Designing an antibody against an Enterococcus N-acetyltransferase domain

The target is an N-acetyltransferase domain-containing protein from Enterococcus, and the sequence shown may be just one domain of it. The site lies mostly on beta strands, bordered by a helix and loops, and mixes aromatic side chains with histidines and glutamates.

Target sequence: MKEHLMEVQVICYQKQVIGIVEAHEINYSLRSAYLSYWLDRNFQQKGIMSKAISDFLTYLYSSRSLKHFFLVINCQNTRSIRLAQKLGFHLEGYASEFQFEAQFLPDCYFFHLNYQP

The binder is an antibody Fv, the paired variable domains of a heavy and a light chain.

Starting design: VH: EVQLQESGPSLVKPSQTLSLTCSVTGDSIDLGYSSWIRKFPGNKLEYMGYISGDGRTKYHPSLKSRISITRDTSKNQYYLQLNSVTTEDTATYYCARSGLEYWGQGTSVTVSS VL: DIVLTQSPATLSVTPGDSVSLSCRASQSVINFLHWYQQKSHESPRLLIKYASMLESGIPSRFSGSGSGTDFTLSINSVETEDFGMYFCQQQSSYPKTFGGGTKLEIK

In silico complex, binder last:
Amino acid sequence: MKEHLMEVQVICYQKQVIGIVEAHEINYSLRSAYLSYWLDRNFQQKGIMSKAISDFLTYLYSSRSLKHFFLVINCQNTRSIRLAQKLGFHLEGYASEFQFEAQFLPDCYFFHLNYQP
Amino acid sequence: EVQLQESGPSLVKPSQTLSLTCSVTGDSIDLGYSSWIRKFPGNKLEYMGYISGDGRTKYHPSLKSRISITRDTSKNQYYLQLNSVTTEDTATYYCARSGLEYWGQGTSVTVSS
Amino acid sequence: DIVLTQSPATLSVTPGDSVSLSCRASQSVINFLHWYQQKSHESPRLLIKYASMLESGIPSRFSGSGSGTDFTLSINSVETEDFGMYFCQQQSSYPKTFGGGTKLEIK
């Protein structure tokens, strides 16, 4: 099993792609992955991304045996911070405190979810 | 389920080193950070420091000359070492993880002659 | 270090009363403020995270509010199992710090 596999799902509305969710840096030995996502500005604030990520987490847990999920979010990205908090991620601190390569990302928060279905 | 359990001596003499172990089950200490907190008589809580999943540490400034947090990932354990203790280090010591959501039951340590 | 000042230090109430506990930060912690309960001989138990988000398994009589520097934990209709210590904790700045606590006790 390769530790750097990627999983991607698209979010569609009326046959139009309006966003994505992805898992990357997958480590099957630790059952962990980093999450990234994007949603079209015109579709924000409707709970769409929250549901998409929740469904994605269920899939990753049930179908890929992943349990630990990370988000690295710029400290000024208030929408993404609120979303991480709503989804149950806990703040570990600044990403630069926990990842050597993240020393060059001083303005990012590191969030962690130990998924409990 | 994530469970944490502290172990170590309940009595340490002044000037000695306090050494405690946190045993973790249901979670991997290779991920996130692993913390130590203590509660003094009088209910004052102090965050002592952490060790990250990749082994980096950060300590409370008042303790940084005396504290060491280490880990053994093969045993899924992490450790507190506090040097040169005084009676002011008498406290209940807790290990905690996941943004301080999971706590051990605590171990009471008295520093006394 | 960010100082968290909790008031009152002790709050004596009869079961069924509604209460509010205050936590004031020496500088803004945004919403990175959490509330814990600790009963005698037990570990701290997370009640509220991010100022207002109720932790899973915590009764709905608990609620939190505030942002920046002023925060409140509210208990609507206190029950006998609610007596104990309550702490606020911030993680906006290192080191993480705790408030001095409020003791909720039976009148």
């Amino acid at each position: 099993m390769k530790e750097h596999l990627m999983e991607v799902q698209v979010i569609c509305y009326q046959k139009q792609v309006i966003g994505i969710v992805e898992a990357h840096e997958i480590n099957y030995s630790l059952r962990s992955a980093y999450l990234s996502y994007w949603l079209d500005r015109n579709f924000q604030q409707k709970g769409i991304m929250s549901k998409a990520i929740s469904d994605f987490l269920t899939y990753l847990y049930s179908s890929r045996s992943l349990k630990h999920f990370f988000l690295v979010i710029n400290c000024q990205n208030t929408r993404s911070i609120r979303l991480a908090q709503k989804l149950g991620f806990h703040l570990e601190g600044y990403a630069s405190e926990f990842q050597f390569e993240a020393q060059f990302l001083p303005d990012c928060y590191f969030f962690h979810l130990n998924y409990q279905p | 389920e994530v469970q944490l359990q502290e172990s170590g001596p309940s009595l340490v003499k002044p000037s000695q080193t306090l050494s405690l172990t946190c045993s973790v089950t249901g979670d991997s200490i290779d991920l996130g950070y692993s913390s130590w907190i203590r509660k003094f008589p009088g209910n004052k809580l102090e965050y002592m420091g952490y060790i990250s999943g990749d082994g980096r540490t950060k300590y409370h400034p008042s303790l940084k000359s005396r504290i060491s947090i280490t880990r053994d990932t093969s045993k899924n354990q992490y450790y507190l070492q506090l040097n040169s203790v005084t009676t002011e280090d008498t406290a209940t010591y807790y290990c905690a993880r996941s943004g301080l959501e999971y706590w051990g039951q605590g171990t009471s340590v008295t520093v006394s002659s | 270090d960010i100082v968290l000042t909790q008031s009152p230090a002790t709050l004596s109430v009869t079961p069924g009363d509604s209460v509010s506990l205050s936590c004031r930060a020496s500088q803004s912690v945004i919403n990175f403020l959490h509330w814990y309960q600790q009963k005698s001989h037990e570990s701290p138990r997370l009640l509220i995270k991010y100022a207002s988000m109720l932790e899973s398994g915590i009764p709905s009589r608990f609620s939190g509010s505030g942002s920046g520097t002023d925060f409140t934990l509210s208990i609507n209709s206190v029950e006998t199992e609610d007596f104990g210590m309550y702490f606020c904790q911030q993680q906006s700045s290192y080191p993480k710090t705790f408030g001095g606590g409020t003791k909720l006790e039976i009148k």

Residues are numbered sequentially along each chain, not by an antibody scheme. None of these antibodies has been made or assayed, and both structures and outcomes are computed. Each design is built on, and compared with, the current lead, which at first is the starting design.

Q: What does heavy-chain Gly53→Asn do?

A: The model finds this design more likely to bind, and it becomes the current lead. The glycine, in CDR-H2, has no lasting contact with the target, whereas asparagine rests against target Phe110.

The antibody also shifts its position. Heavy-chain Leu31 gains a hydrogen bond from its backbone to target His112, light-chain Lys49 bonds to target His90, and light-chain Tyr94 meets the target's own Tyr94. Meanwhile, heavy-chain Asp30 leaves target Leu30, and heavy-chain Leu31 leaves target Ser32 and Phe70. The benefit may owe as much to this resettling as to the asparagine's own contact.

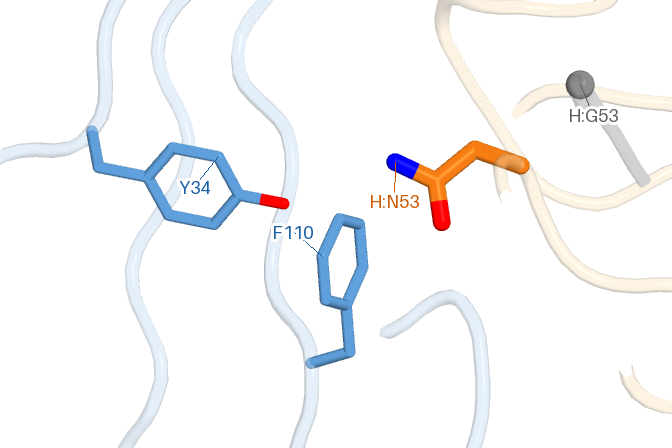
Heavy-chain Gly53→Asn near target Tyr34 and Phe110, with the old residue gray, the new one orange and the target's residues blue. Here and below, any dashes link polar atoms that lie close in one sampled model; the text follows the consensus of the predictions, so the two can differ.

Q: What about heavy-chain Asp54→Arg, next along the loop?

A: Binding becomes more likely by the model, and the substitution is kept. Aspartate makes no steady contact here. Arginine, longer and opposite in charge, forms a salt bridge with target Glu25 and a hydrogen bond with target Tyr34, so reach and charge complementarity probably explain the gain. Elsewhere, light-chain Glu55 picks up a hydrogen bond to target His90.

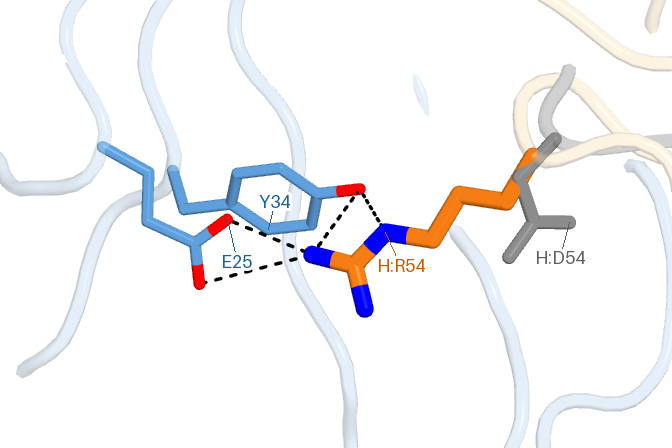
Heavy-chain Asp54→Arg with target Glu25 and Tyr34.

Q: How does heavy-chain Tyr50→Trp fare?

A: It is about as likely to bind, by the model, so the current lead stands. This CDR-H2 tyrosine lies against target Gly93 and hydrogen-bonds to the backbone of target Tyr94. Tryptophan touches both residues but gives up the bond, which looks like an even trade.

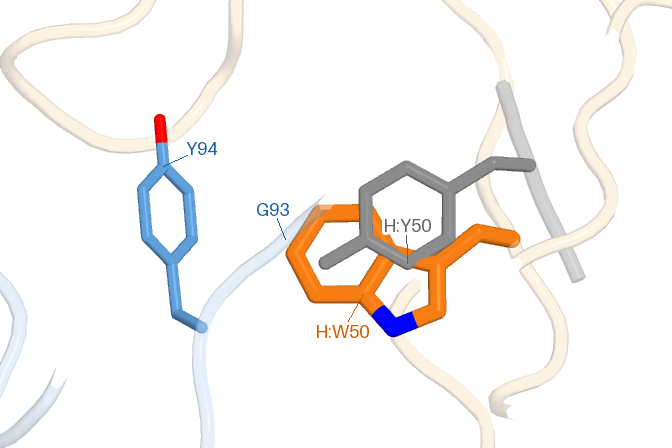
Heavy-chain Tyr50→Trp with target Gly93 and Tyr94.

Q: What follows from light-chain Glu55→Tyr, in CDR-L2?

A: The predicted chance of binding hardly moves, and glutamate stays. Tyrosine loses the hydrogen bond to target His90 and finds no steady partner. Packing improves elsewhere, at target Tyr34, Tyr94 and Phe111, while light-chain Met53 leaves target Gln85. Either these changes balance or the lost bond matters little.

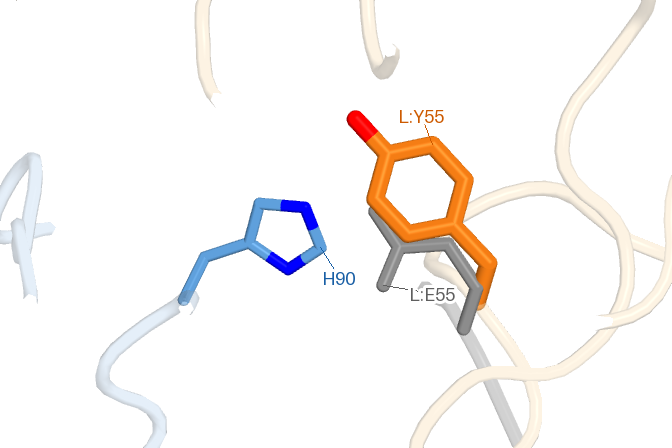
Light-chain Glu55→Tyr with target His90.

Q: And light-chain Tyr50→Glu, in the same loop?

A: This design is more likely to bind, by the model, and takes over as the current lead. Tyrosine sits against target Gln85 and hydrogen-bonds to the backbone of target Phe89 and Leu91. Glutamate exchanges all that for a hydrogen bond to target His90, which light-chain Glu55 releases.

Light-chain Phe32 now reaches target Gln85 and Phe111, light-chain Met53 comes off that glutamine, and heavy-chain Arg54 settles against target Tyr34. The smaller side chain may suit the histidine while letting its neighbours fit more closely, so a residue's own contacts can be a poor guide to its worth.

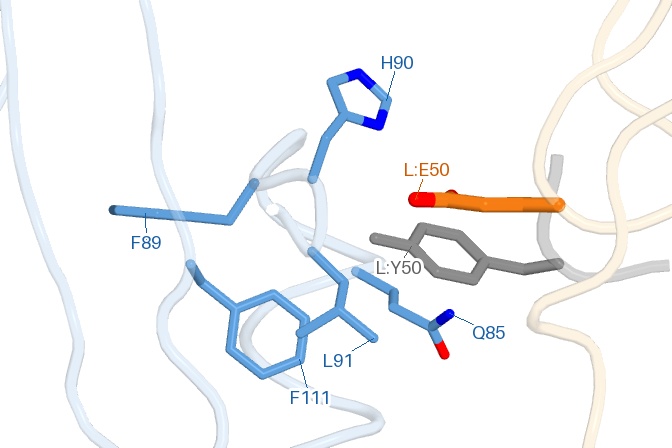
Light-chain Tyr50→Glu with target Gln85, Phe89, His90, Leu91 and Phe111.

Q: What happens with light-chain Lys96→Tyr?

A: The model rates it less likely to bind, and lysine is retained. From CDR-L3, lysine hydrogen-bonds to the backbone of target Glu92. Tyrosine instead lies on target Gly93 and bonds to the backbone of target Tyr94, while light-chain Glu50 loses its bond to target His90. A flexible, positive side chain may suit the surroundings of target Glu92 better than a bulky ring.

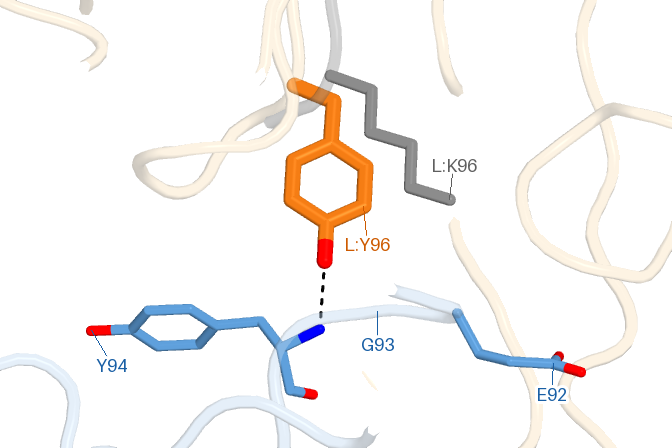
Light-chain Lys96→Tyr with target Glu92, Gly93 and Tyr94.

Q: What is the effect of light-chain Asn31→Asp?

A: Binding is predicted to be about as likely as before, and the substitution is dropped. Both side chains hydrogen-bond from CDR-L1 to target Gln85. They are similar in size and either can accept a bond from glutamine, so the added charge seems unimportant.

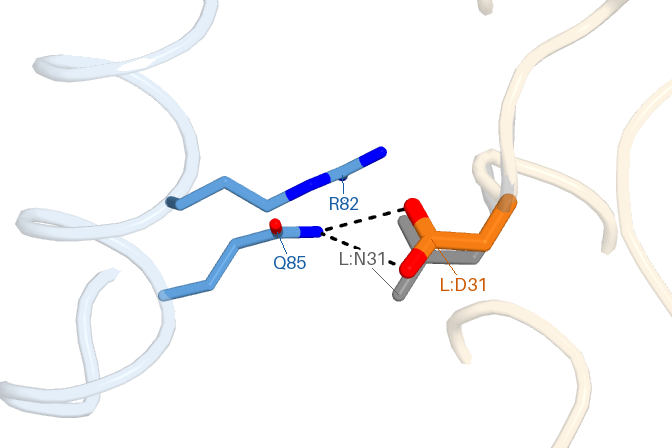
Light-chain Asn31→Asp with target Arg82 and Gln85.

Q: What comes of heavy-chain Tyr33→Pro + light-chain Tyr94→Phe?

A: Together they make the antibody more likely to bind, by the model, and both enter the current lead. In CDR-H1, the tyrosine touches target Glu92, Gly93 and Phe110, and its backbone hydrogen-bonds to that glutamate. Proline, which has no backbone NH to donate, keeps only the packing against target Glu92 and Phe110. In CDR-L3, phenylalanine meets target Tyr94 as its predecessor does.

Light-chain Glu50 also gains packing against target His90, while heavy-chain Tyr50 loses its bond to the backbone of target Tyr94. Proline may stiffen its loop usefully, but the contacts do not clearly explain the gain, and neither substitution can be credited alone.

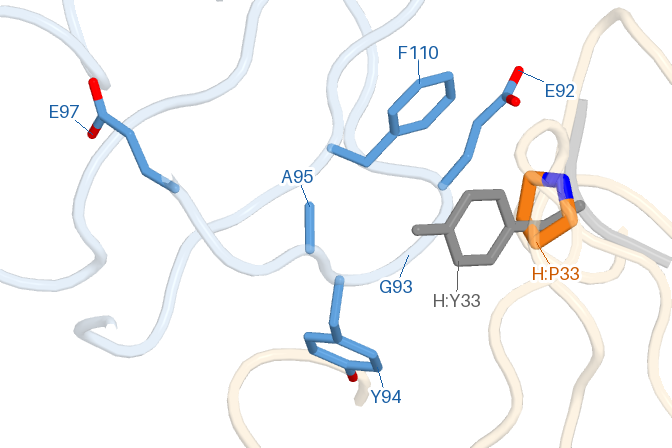
Heavy-chain Tyr33→Pro with target Glu92, Gly93, Tyr94, Ala95, Glu97 and Phe110.

Q: How does heavy-chain Tyr50→Arg turn out?

A: By the model it is far less likely to bind, so tyrosine remains. The ring's contact with target Tyr94 gives way to packing and a salt bridge with target Glu97, whose backbone also bonds to heavy-chain Ser52. However, heavy-chain Pro33 and Asn53 both leave target Phe110, and the asparagine loses a hydrogen bond it has by now formed with target Tyr34. The new charge pair appears to draw the heavy chain away from more valuable aromatic contacts.

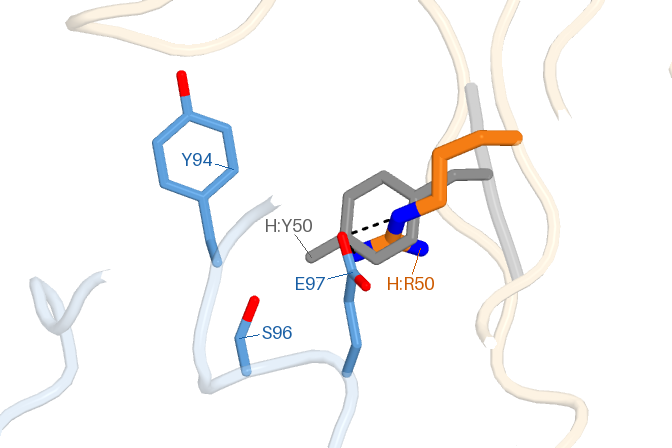
Heavy-chain Tyr50→Arg with target Tyr94, Ser96 and Glu97.

Q: What does heavy-chain Ser98→Arg do in CDR-H3?

A: The modelled likelihood of binding stays level, and the current lead is unchanged. Serine touches target Glu92. Arginine keeps that contact, adds a salt bridge to it, and both touches and hydrogen-bonds to target His112. The cost of immobilizing a long, charged side chain and stripping away its water may cancel these additions.

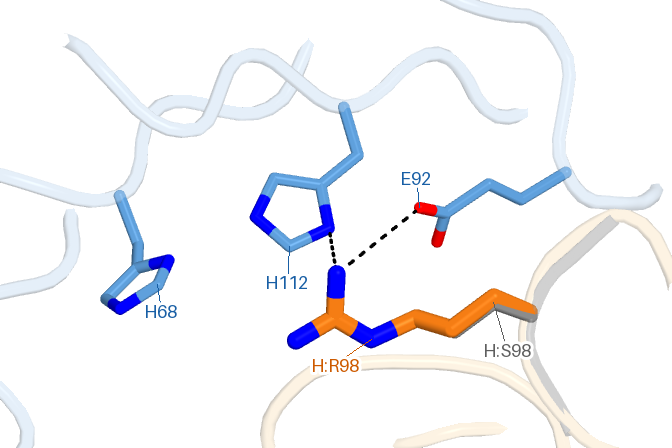
Heavy-chain Ser98→Arg with target His68, Glu92 and His112.

Q: What about light-chain Gln91→Tyr?

A: This design is far less likely to bind, by the model, and is set aside. The CDR-L3 glutamine rests on target Leu91 and hydrogen-bonds to that residue's backbone, while its own backbone bonds to target Tyr94. With tyrosine, the antibody cannot be placed reliably, so no new contacts can be described. The rigid ring may fit poorly where the slender amide meets the strand.

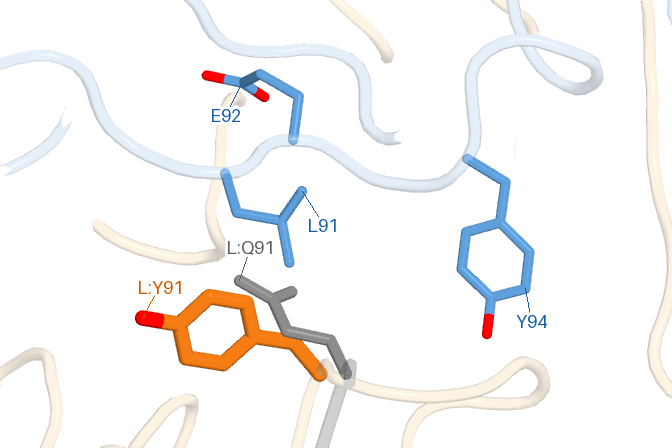
Light-chain Gln91→Tyr with target Leu91, Glu92 and Tyr94.

Q: What results from heavy-chain Asp30→Asn + heavy-chain Ser98→Thr?

A: The model sees essentially the same chance of binding, and neither is carried forward. Asparagine in CDR-H1 touches target Leu30 as aspartate does, and threonine in CDR-H3 touches target Glu92 as serine does. Both substitutions are conservative, and the preserved contacts fit the outcome.

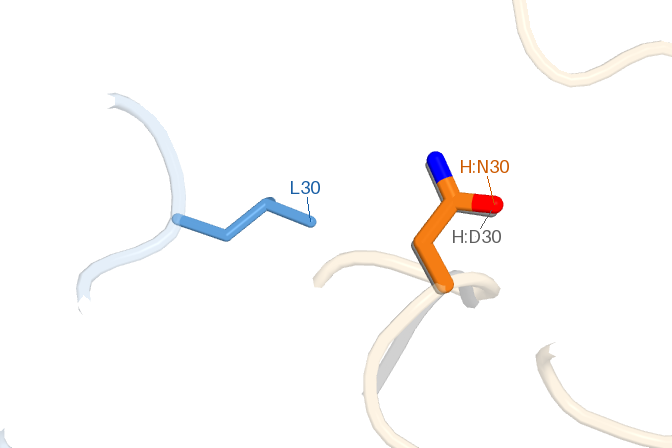
Heavy-chain Asp30→Asn with target Leu30.

Q: How does light-chain Gln91→Arg fare?

A: Binding becomes far less likely by the model, and glutamine stays. No trustworthy arrangement of the complex emerges to show what replaces its contacts with target Leu91 and Tyr94. Arginine is flexible and donates hydrogen bonds readily, yet it fares poorly as tyrosine does. Both are larger than glutamine, which suggests that size and precise bonding geometry matter here.

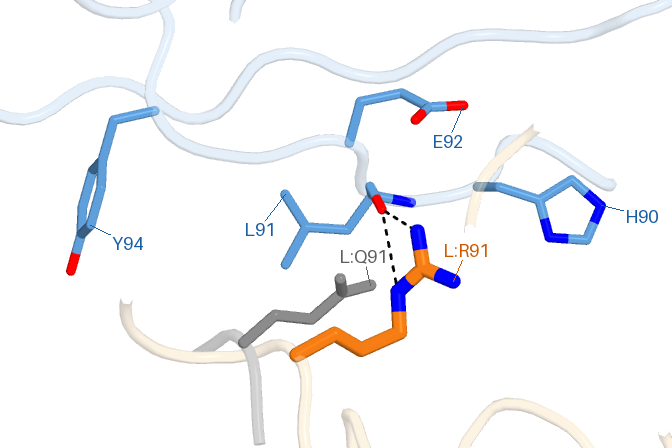
Light-chain Gln91→Arg with target His90, Leu91, Glu92 and Tyr94.

Q: What happens with heavy-chain Ser28→Trp?

A: It is about equally likely to bind, by the model, and is not adopted. This CDR-H1 serine only grazes target Leu30, while tryptophan lies against it. The hydrophobic pairing is reasonable, but may be too exposed to add much.

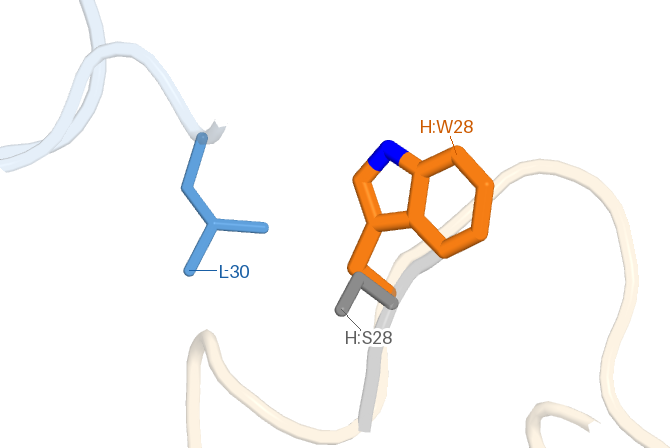
Heavy-chain Ser28→Trp with target Leu30.

Q: And heavy-chain Tyr50→Phe?

A: The predicted likelihood of binding is much the same, so the current lead holds. Either ring rests against target Tyr94. The tyrosine no longer hydrogen-bonds to the target at this stage, which probably makes its hydroxyl dispensable.

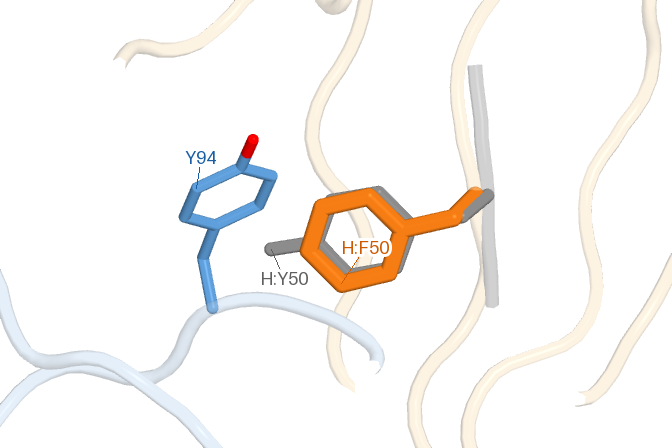
Heavy-chain Tyr50→Phe with target Tyr94.

The best design overall carries heavy-chain Tyr33→Pro + Gly53→Asn + Asp54→Arg and light-chain Tyr50→Glu + Tyr94→Phe. By the model it is far more likely to bind than the starting design, and its interface is predicted with confidence.

Final design: VH: EVQLQESGPSLVKPSQTLSLTCSVTGDSIDLGPSSWIRKFPGNKLEYMGYISNRGRTKYHPSLKSRISITRDTSKNQYYLQLNSVTTEDTATYYCARSGLEYWGQGTSVTVSS VL: DIVLTQSPATLSVTPGDSVSLSCRASQSVINFLHWYQQKSHESPRLLIKEASMLESGIPSRFSGSGSGTDFTLSINSVETEDFGMYFCQQQSSFPKTFGGGTKLEIK

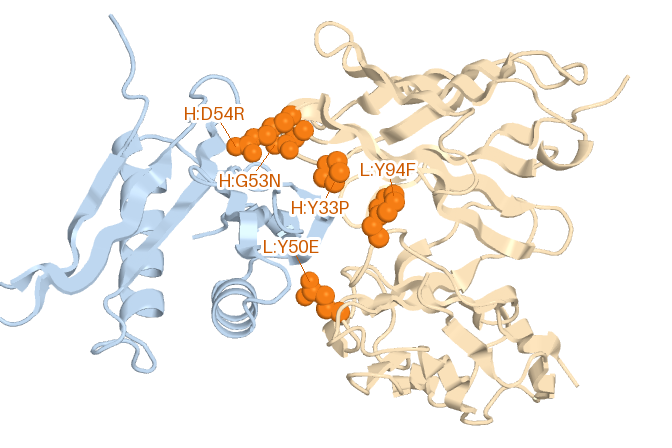
The whole final complex, with the target pale blue, the binder pale orange and the side chains that differ from the start as orange spheres.

Q: What does this target want from a binder?

A: In the light chain, the predictions favor polar side chains that meet the target strand running from His90 to Tyr94. Light-chain Glu50 bonds to the histidine, and light-chain Gln91 and Lys96 bond to the strand's backbone. Rings flank them, with light-chain Phe32 against target Ile81, Gln85, Leu91, Tyr109 and Phe111, and light-chain Phe94 against target Tyr94.

In the heavy chain, they favor a small amide at position 53 for target Tyr34 and Phe110, a long positive side chain at 54 for target Glu25, and an aromatic ring at 50, where tyrosine, tryptophan and phenylalanine all serve. Heavy-chain Pro33 also meets target Phe110, though it is supported only in combination with light-chain Phe94.

The predictions argue against larger residues at light-chain 91, tyrosine at light-chain 96 and arginine at heavy-chain 50. Extra contacts from heavy-chain 28 or 98 bring no clear predicted benefit, and a new salt bridge appears to be a poor bargain when it costs the packing on target Tyr94 and Phe110.